Client: How does a small helical binder hold a surface that mixes oily aromatic rings with charges of both signs? My target is a glutathione S-transferase domain-containing protein.

The target sequence is MRLFINSGSPFARKCRILVREMGLVDRVQDVPTVTLDSVPEHIAVNPFAQVPALVTDQGSLVDSTLICEWLAAHYGPYPLYPKGEAQWLARQAEALADGILEAAVKMVIEHRRPEHERSAVWLKRWEEGLRRALKAVDGQCVVSDAPPGLAEITLASAATYIDFRFPKLDWHAEAPRLVALRDQLEKRQSFIDTFPA

The starting minibinder is MSDESESESEEEEREEVIALIKRIAKLLKEVEESDDPEERRKLLRMANYAIFMARKKNSDPDLSRIIDLLYLIADLLSELSGDDFDDR

Folding the sequences together gives this model.
Amino acid sequence: MRLFINSGSPFARKCRILVREMGLVDRVQDVPTVTLDSVPEHIAVNPFAQVPALVTDQGSLVDSTLICEWLAAHYGPYPLYPKGEAQWLARQAEALADGILEAAVKMVIEHRRPEHERSAVWLKRWEEGLRRALKAVDGQCVVSDAPPGLAEITLASAATYIDFRFPKLDWHAEAPRLVALRDQLEKRQSFIDTFPA
Amino acid sequence: MSDESESESEEEEREEVIALIKRIAKLLKEVEESDDPEERRKLLRMANYAIFMARKKNSDPDLSRIIDLLYLIADLLSELSGDDFDDR
């Protein structure tokens, strides 16, 4: 299988961490890509030329969460989510973590524009939204030695991405349990080998 | 409680951060000297991790400015500079 990735992508990192946690490194080849080049092979897999995108012998998949669920379903078992009704709280936390990442990525893209072209209104909106989401998920963050589920992977990736791209953003006092969870998970080999580049 | 003990702890932290700064500079020089895209990505990952660790340990504002300059250099040396466009 081939996984279209970008070394700095937090959504691709989410998939790359799971591939390692499941022991699938020999079955899933990372394909580094420059998304702005819109190469024909990438467009054939993802019409938006975005990462991650997974190519299988049965077709292609886009969306980091869908890719992760597909891998667990075909190569598992892997505890992506708690069993029963508890899964919905974890799925909501993952959705909020994806929203944090989306806002952070939009802020990175906006800051690459010339300063006079940047929208202060949208930058403020994205930052305030991600701060509220960080505070909202913090109560669910629990440090554990168990293999991380998809919510934990996504939350830790989001926390690290913010600190990596926005080191002046002071959020840690609002979400101290998330900080503890992220710091523990970043010690795992799967996180070390996928640190943004 | 001793001011001397606190001052020694801050000096030890500062020395560790300076060691990380020197390592980051060496890694970025190796990135600049490498023509192998895969080796460059590996070196940048190591440099970015060292930047992340230096930021977590550092409380000295002067060293913070140096780390921020190293971050900008690392970003400019990235073959994917300006290409962090992910969807969900």

Consultant: It has to cover the rings while leaving charged groups with partners or water. The structures and binding effects here are all computed, and only experiments could confirm them. Each candidate is compared with the template, the best design so far.

Client: Binder R45, in helix 2, rests against target D193 and F195. Would R45K strengthen the grip?

Consultant: No, it is predicted to weaken it, so R45 stays. Lysine still touches target F195 and hydrogen-bonds to the D193 backbone, while binder D83 loses target V34 and T35. Charge is preserved, so arginine's reach or flat tip may matter.

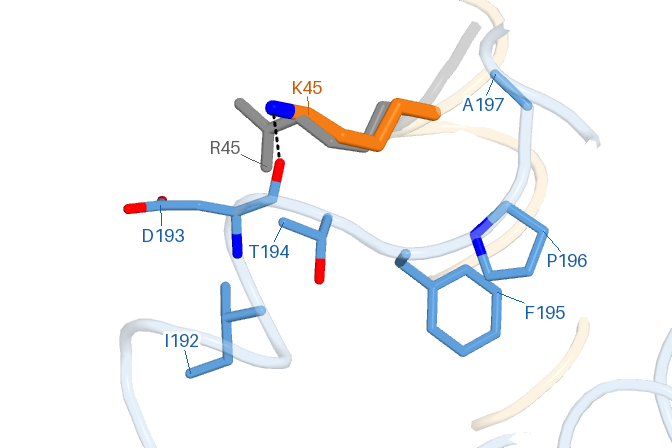
R45K beside target D193 and F195, with the old side chain gray, the new one orange and target residues blue. The close-ups each come from a single predicted structure, whose polar contacts are dashed; the description keeps to bonds found in a majority of the models.

Client: Binder Y71, in helix 3, lies against target F164 and hydrogen-bonds to R165. Should Y71E bind worse than the template?

Consultant: Yes, far worse in the prediction. No reliable bound arrangement emerges. Glutamate could in principle pair with target R165, but probably cannot replace the ring's packing.

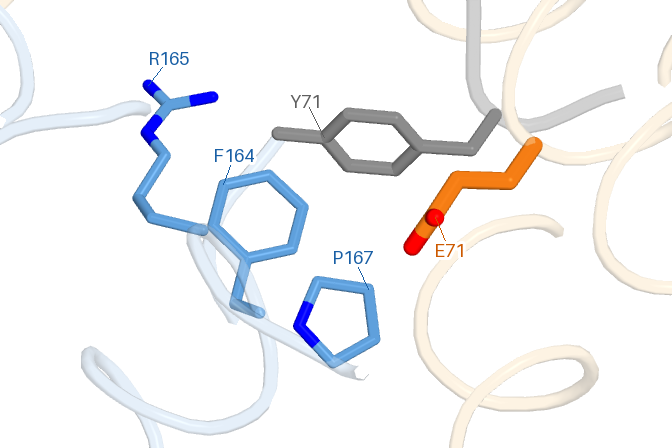
Y71E with target F164, R165 and P167.

Client: Binder R41, in helix 2, touches target P32. Is R41V deleterious to binding?

Consultant: No, it is predicted to be neutral, and the template keeps R41. Valine only grazes target S7 and A197, while binder E79 and D83 gain salt bridges to target R112. The proline contact may be dispensable, or its loss offset elsewhere.

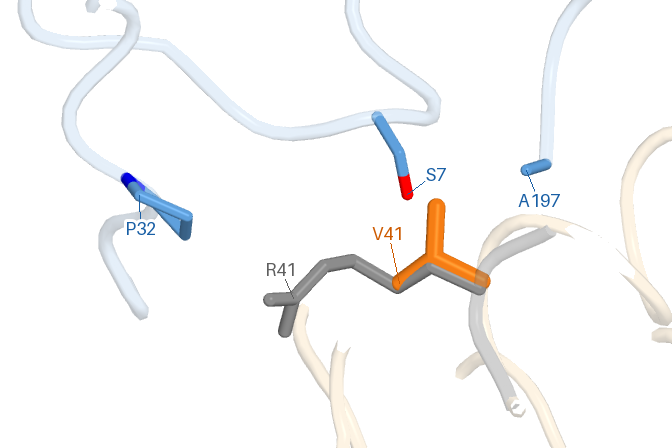
R41V with target S7, P32 and A197.

Client: Binder R55, in helix 2, hydrogen-bonds to the target's F164 backbone and leans on P167. Would R55I count as affinity-maturing?

Consultant: No, it erodes predicted affinity. Isoleucine makes no lasting contact with the target, probably because it is shorter and its side chain cannot donate a hydrogen bond.

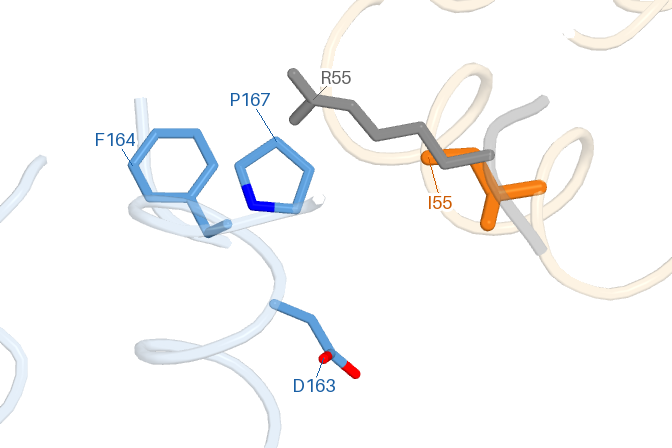
R55I with target D163, F164 and P167.

Client: Binder F52, in helix 2, sits among target T160, D163, R182 and F195. Would F52N hurt how the binder sticks?

Consultant: Yes, it's predicted to hurt badly. This candidate cannot be placed on the target with confidence. A small polar amide presumably cannot fill the space that the phenyl ring covers.

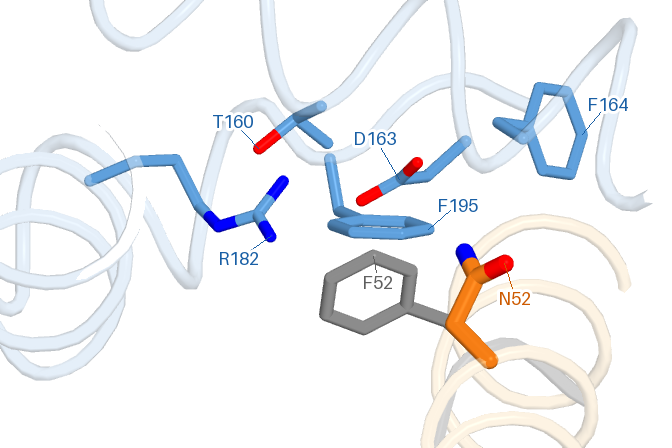
F52N laid onto the earlier design's pose, with target T160, D163, R182 and F195.

Client: Binder D86, in the tail loop, only brushes target S9, P10 and V105. Would D86K strengthen the grip?

Consultant: No, modelled binding stays roughly where it is, so D86 remains. Lysine meets target L36, and binder D75 pairs with target R112. Tolerating a charge reversal suggests this position is loosely held in this template.

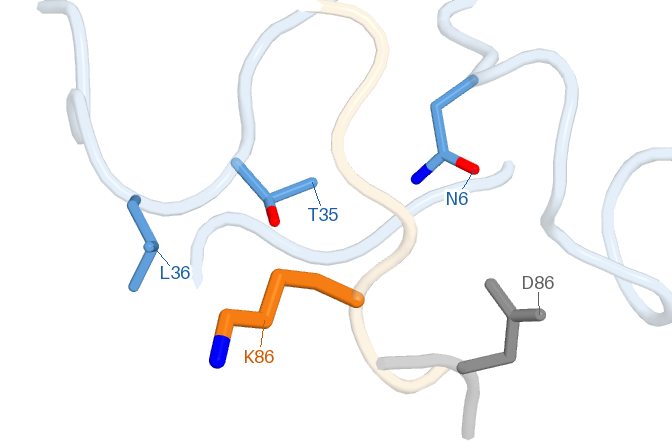
D86K with target N6, T35 and L36, the old binder laid onto the new pose.

Client: Back at binder R45, against target D193 and F195, should R45W bind worse than the template?

Consultant: Yes, it is expected to be far worse, and its placement is uncertain. Tryptophan is flat but bulky and uncharged. Taken with lysine, this suggests that neither flatness nor charge alone replaces arginine.

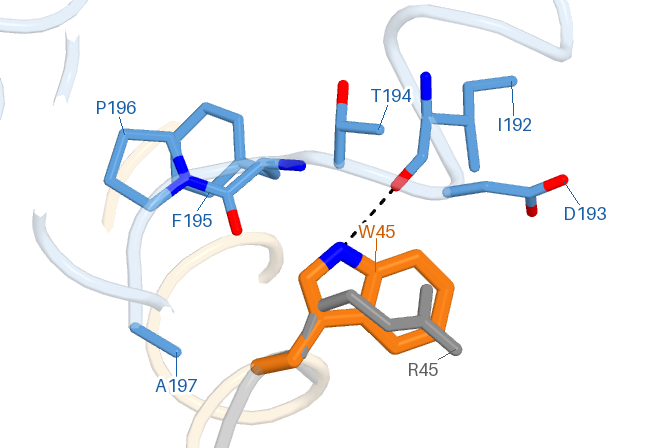
R45W beside the target stretch from I192 to A197.

Client: Binder Y49, in helix 2, contacts target F195. Is Y49R deleterious?

Consultant: No, it is predicted to be advantageous, and this candidate becomes the template. Arginine keeps target F195 and also reaches I192, plausibly using the long hydrocarbon part of its side chain. Binder R45 gains a hydrogen bond to the target's D193 backbone, and binder D75 a salt bridge to target R112, which may contribute. Binder D83 loses target V34 and T35, but similar losses accompany neutral and poorer candidates, so they explain little.

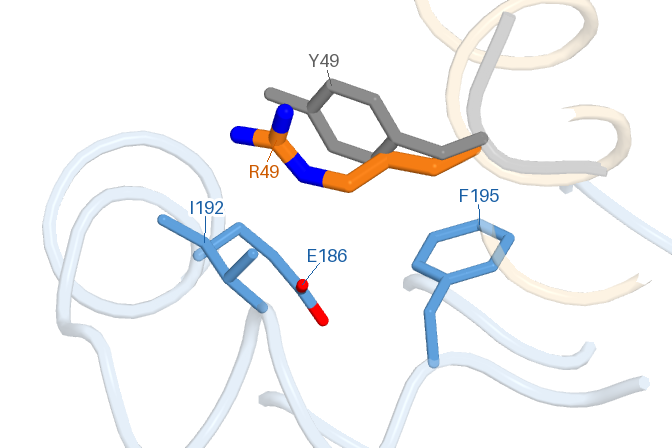
Y49R with target E186, I192 and F195.

Client: With binder R49 now against target I192 and F195, would R49T mature affinity?

Consultant: No, computed affinity falls. Threonine retains target F195 but loses I192, and binder R45 loses its bond to the target backbone. The shorter side chain seems to lack the reach.

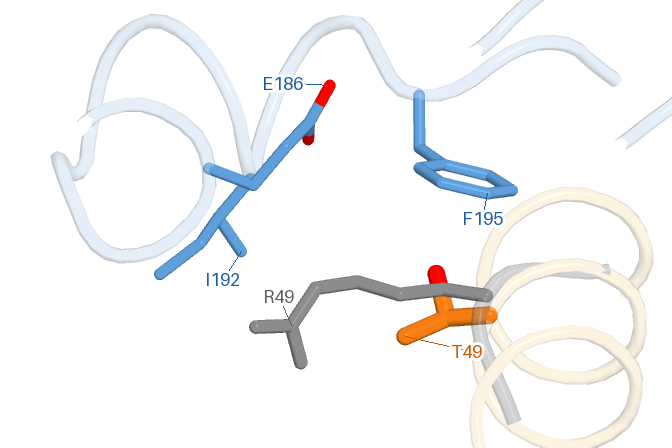
R49T with target E186, I192 and F195.

Client: Would R49N, replacing that same arginine on target I192 and F195, hurt binding?

Consultant: Yes, it's predicted to hurt a great deal, so R49 stays. Asparagine also keeps only target F195, and the bridge from binder D75 to target R112 disappears. Short reach again fits, though the contacts don't clearly explain why the loss exceeds threonine's.

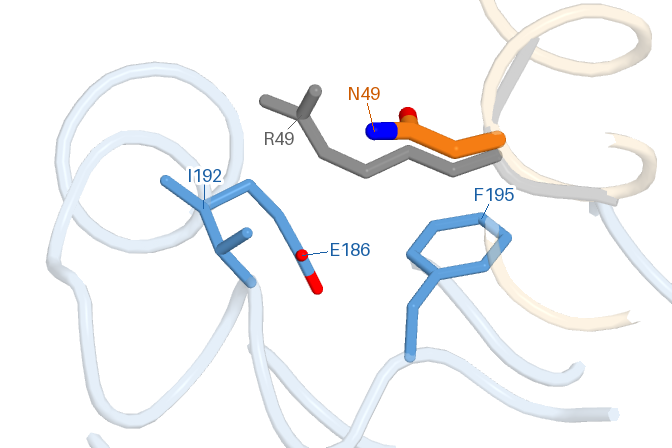
R49N with target E186, I192 and F195.

Client: Binder R45 now lies along target D193, T194 and F195, bonding to the D193 backbone, close to the like-charged target R16. Would R45E strengthen the grip?

Consultant: No, the predicted grip is much weaker. Glutamate does form a salt bridge with target R16, but the old contacts vanish, the binder shifts, and its R88 leaves target F11. All the replacements at 45 suggest that arginine's fit along this stretch outweighs the nearby repulsion.

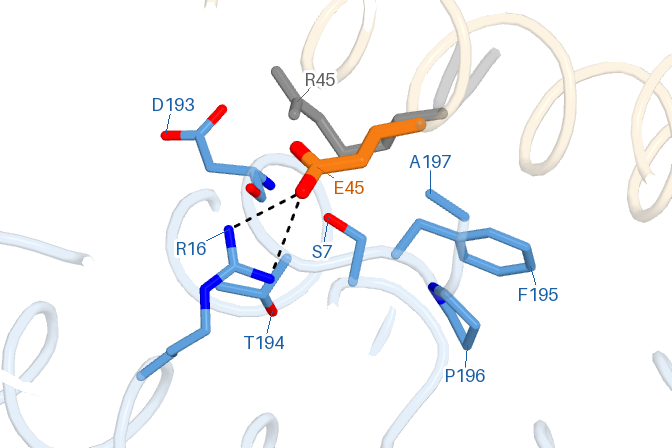
R45E with target R16, D193, T194 and F195.

Client: Binder K56, in helix 2, forms a salt bridge with target D183, near the positive target R182. Should K56V bind worse than the template?

Consultant: Yes, it is modelled as worse. Valine has no stable hold on the target, so the salt bridge is probably worth more than relief from the like charge.

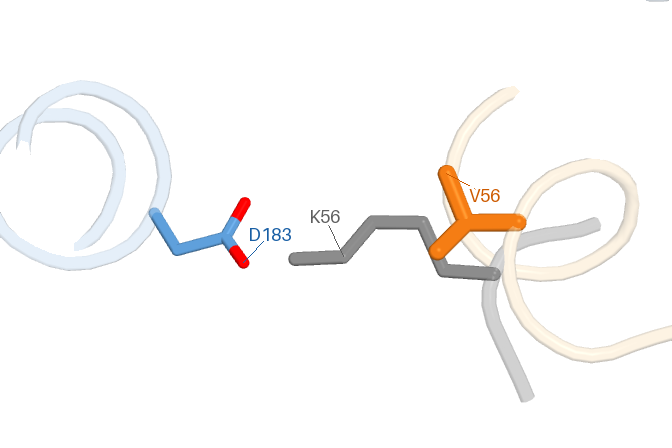
K56V with target D183.

Client: Binder R88, at the tail's tip, touches target F11 and pairs with E102. Is R88Y deleterious?

Consultant: No, the prediction favors it, and it joins Y49R in the template. Tyrosine nestles among target F11, Q50, E102, V105 and I109, hydrogen-bonds to E102, and makes a backbone-to-backbone bond with V51. A ring with a hydroxyl seems to suit this partly oily, partly polar pocket. Binder D86 also gains target T35 and I109, so rearrangement of the tail may help.

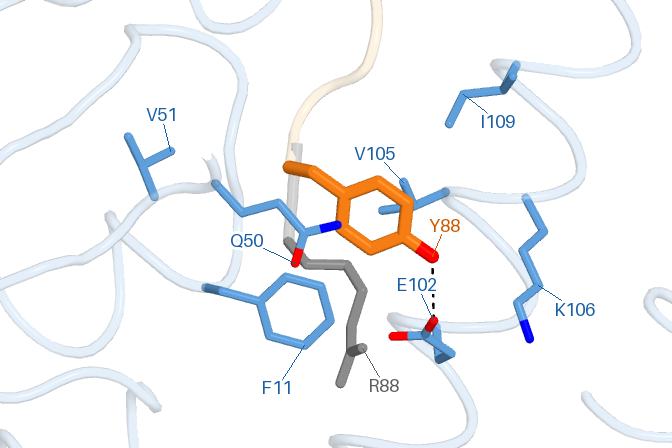
R88Y with target F11, Q50, V51, E102, V105 and I109.

Client: Binder K56 still pairs with target D183. Would K56R be an affinity-maturing mutation?

Consultant: No, predicted affinity stays flat, and K56 is kept. Arginine preserves the bridge while sitting near target R182. Alongside valine, this suggests a long positive side chain is what counts.

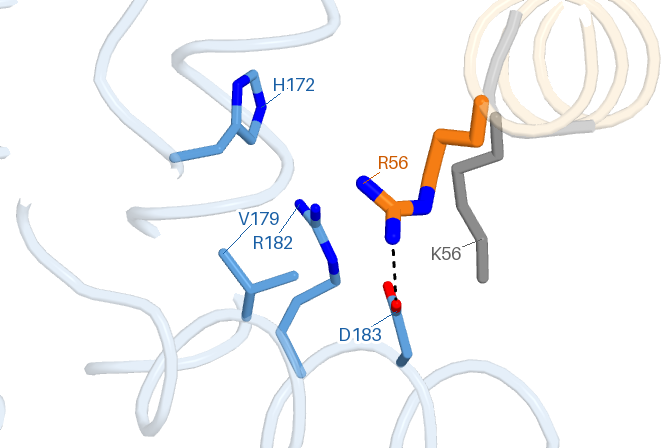
K56R with target R182 and D183.

Client: Binder G82, in the tail loop, has only glancing contact with target V34. Would G82F hurt how it sticks?

Consultant: No, no real effect is expected, and glycine stays. Phenylalanine likewise just skims target V34, although binder S78 gains a hydrogen bond to the target's A197 backbone. The ring apparently finds little to cover.

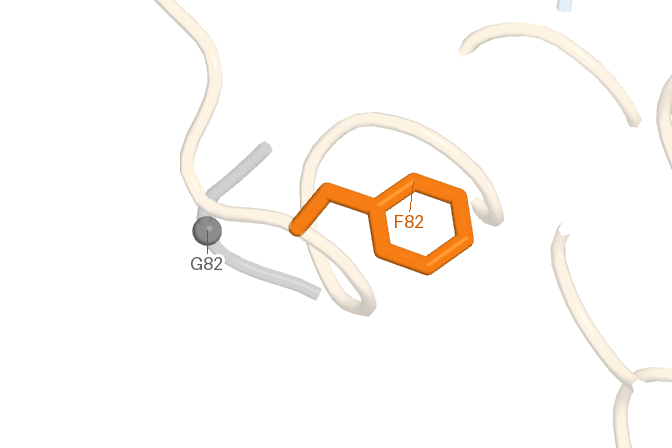
G82F, with no target residue close enough to be drawn.

Client: Which design comes out best overall?

Consultant: The one carrying Y49R and R88Y. It is predicted to bind far better than the start, with a confidently modelled interface.

Its sequence is MSDESESESEEEEREEVIALIKRIAKLLKEVEESDDPEERRKLLRMANRAIFMARKKNSDPDLSRIIDLLYLIADLLSELSGDDFDDY

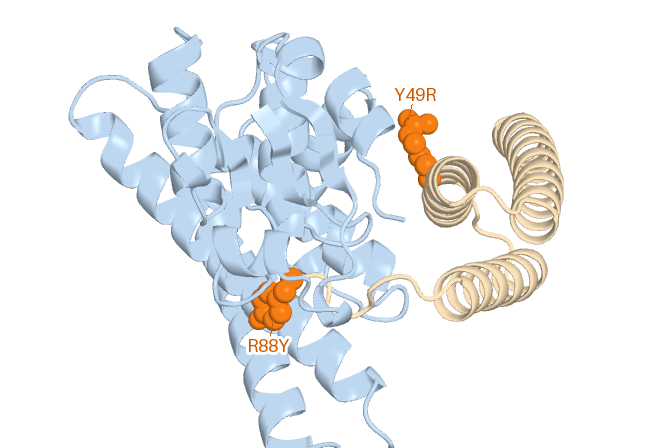
The whole final complex, with the target pale blue, the binder pale orange, and the Y49R and R88Y side chains as orange spheres.

Client: What does this target want from a binder?

Consultant: The predictions favor a helix 2 that surrounds target F195, with arginine at binder position 45, another at 49 reaching target I192, and phenylalanine at 52. They also favor arginine at 55 beside target P167, and lysine or arginine at 56 for target D183. In helix 3, they favor keeping binder Y71 by target F164 and P167, and in the tail, tyrosine at 88 for the pocket around target F11 and E102. Binder N48, D68, D84, F85 and D87 also make modelled contacts, but no mutation tests them.

The predictions argue against shortening binder positions 49, 55 or 56, trading the rings at 52 or 71 for smaller polar groups, or replacing R45, even to gain a salt bridge. The mutations at 41, 82 and 86 make little computed difference. Bulk or charge appears useful only where it reaches a matching patch of the target.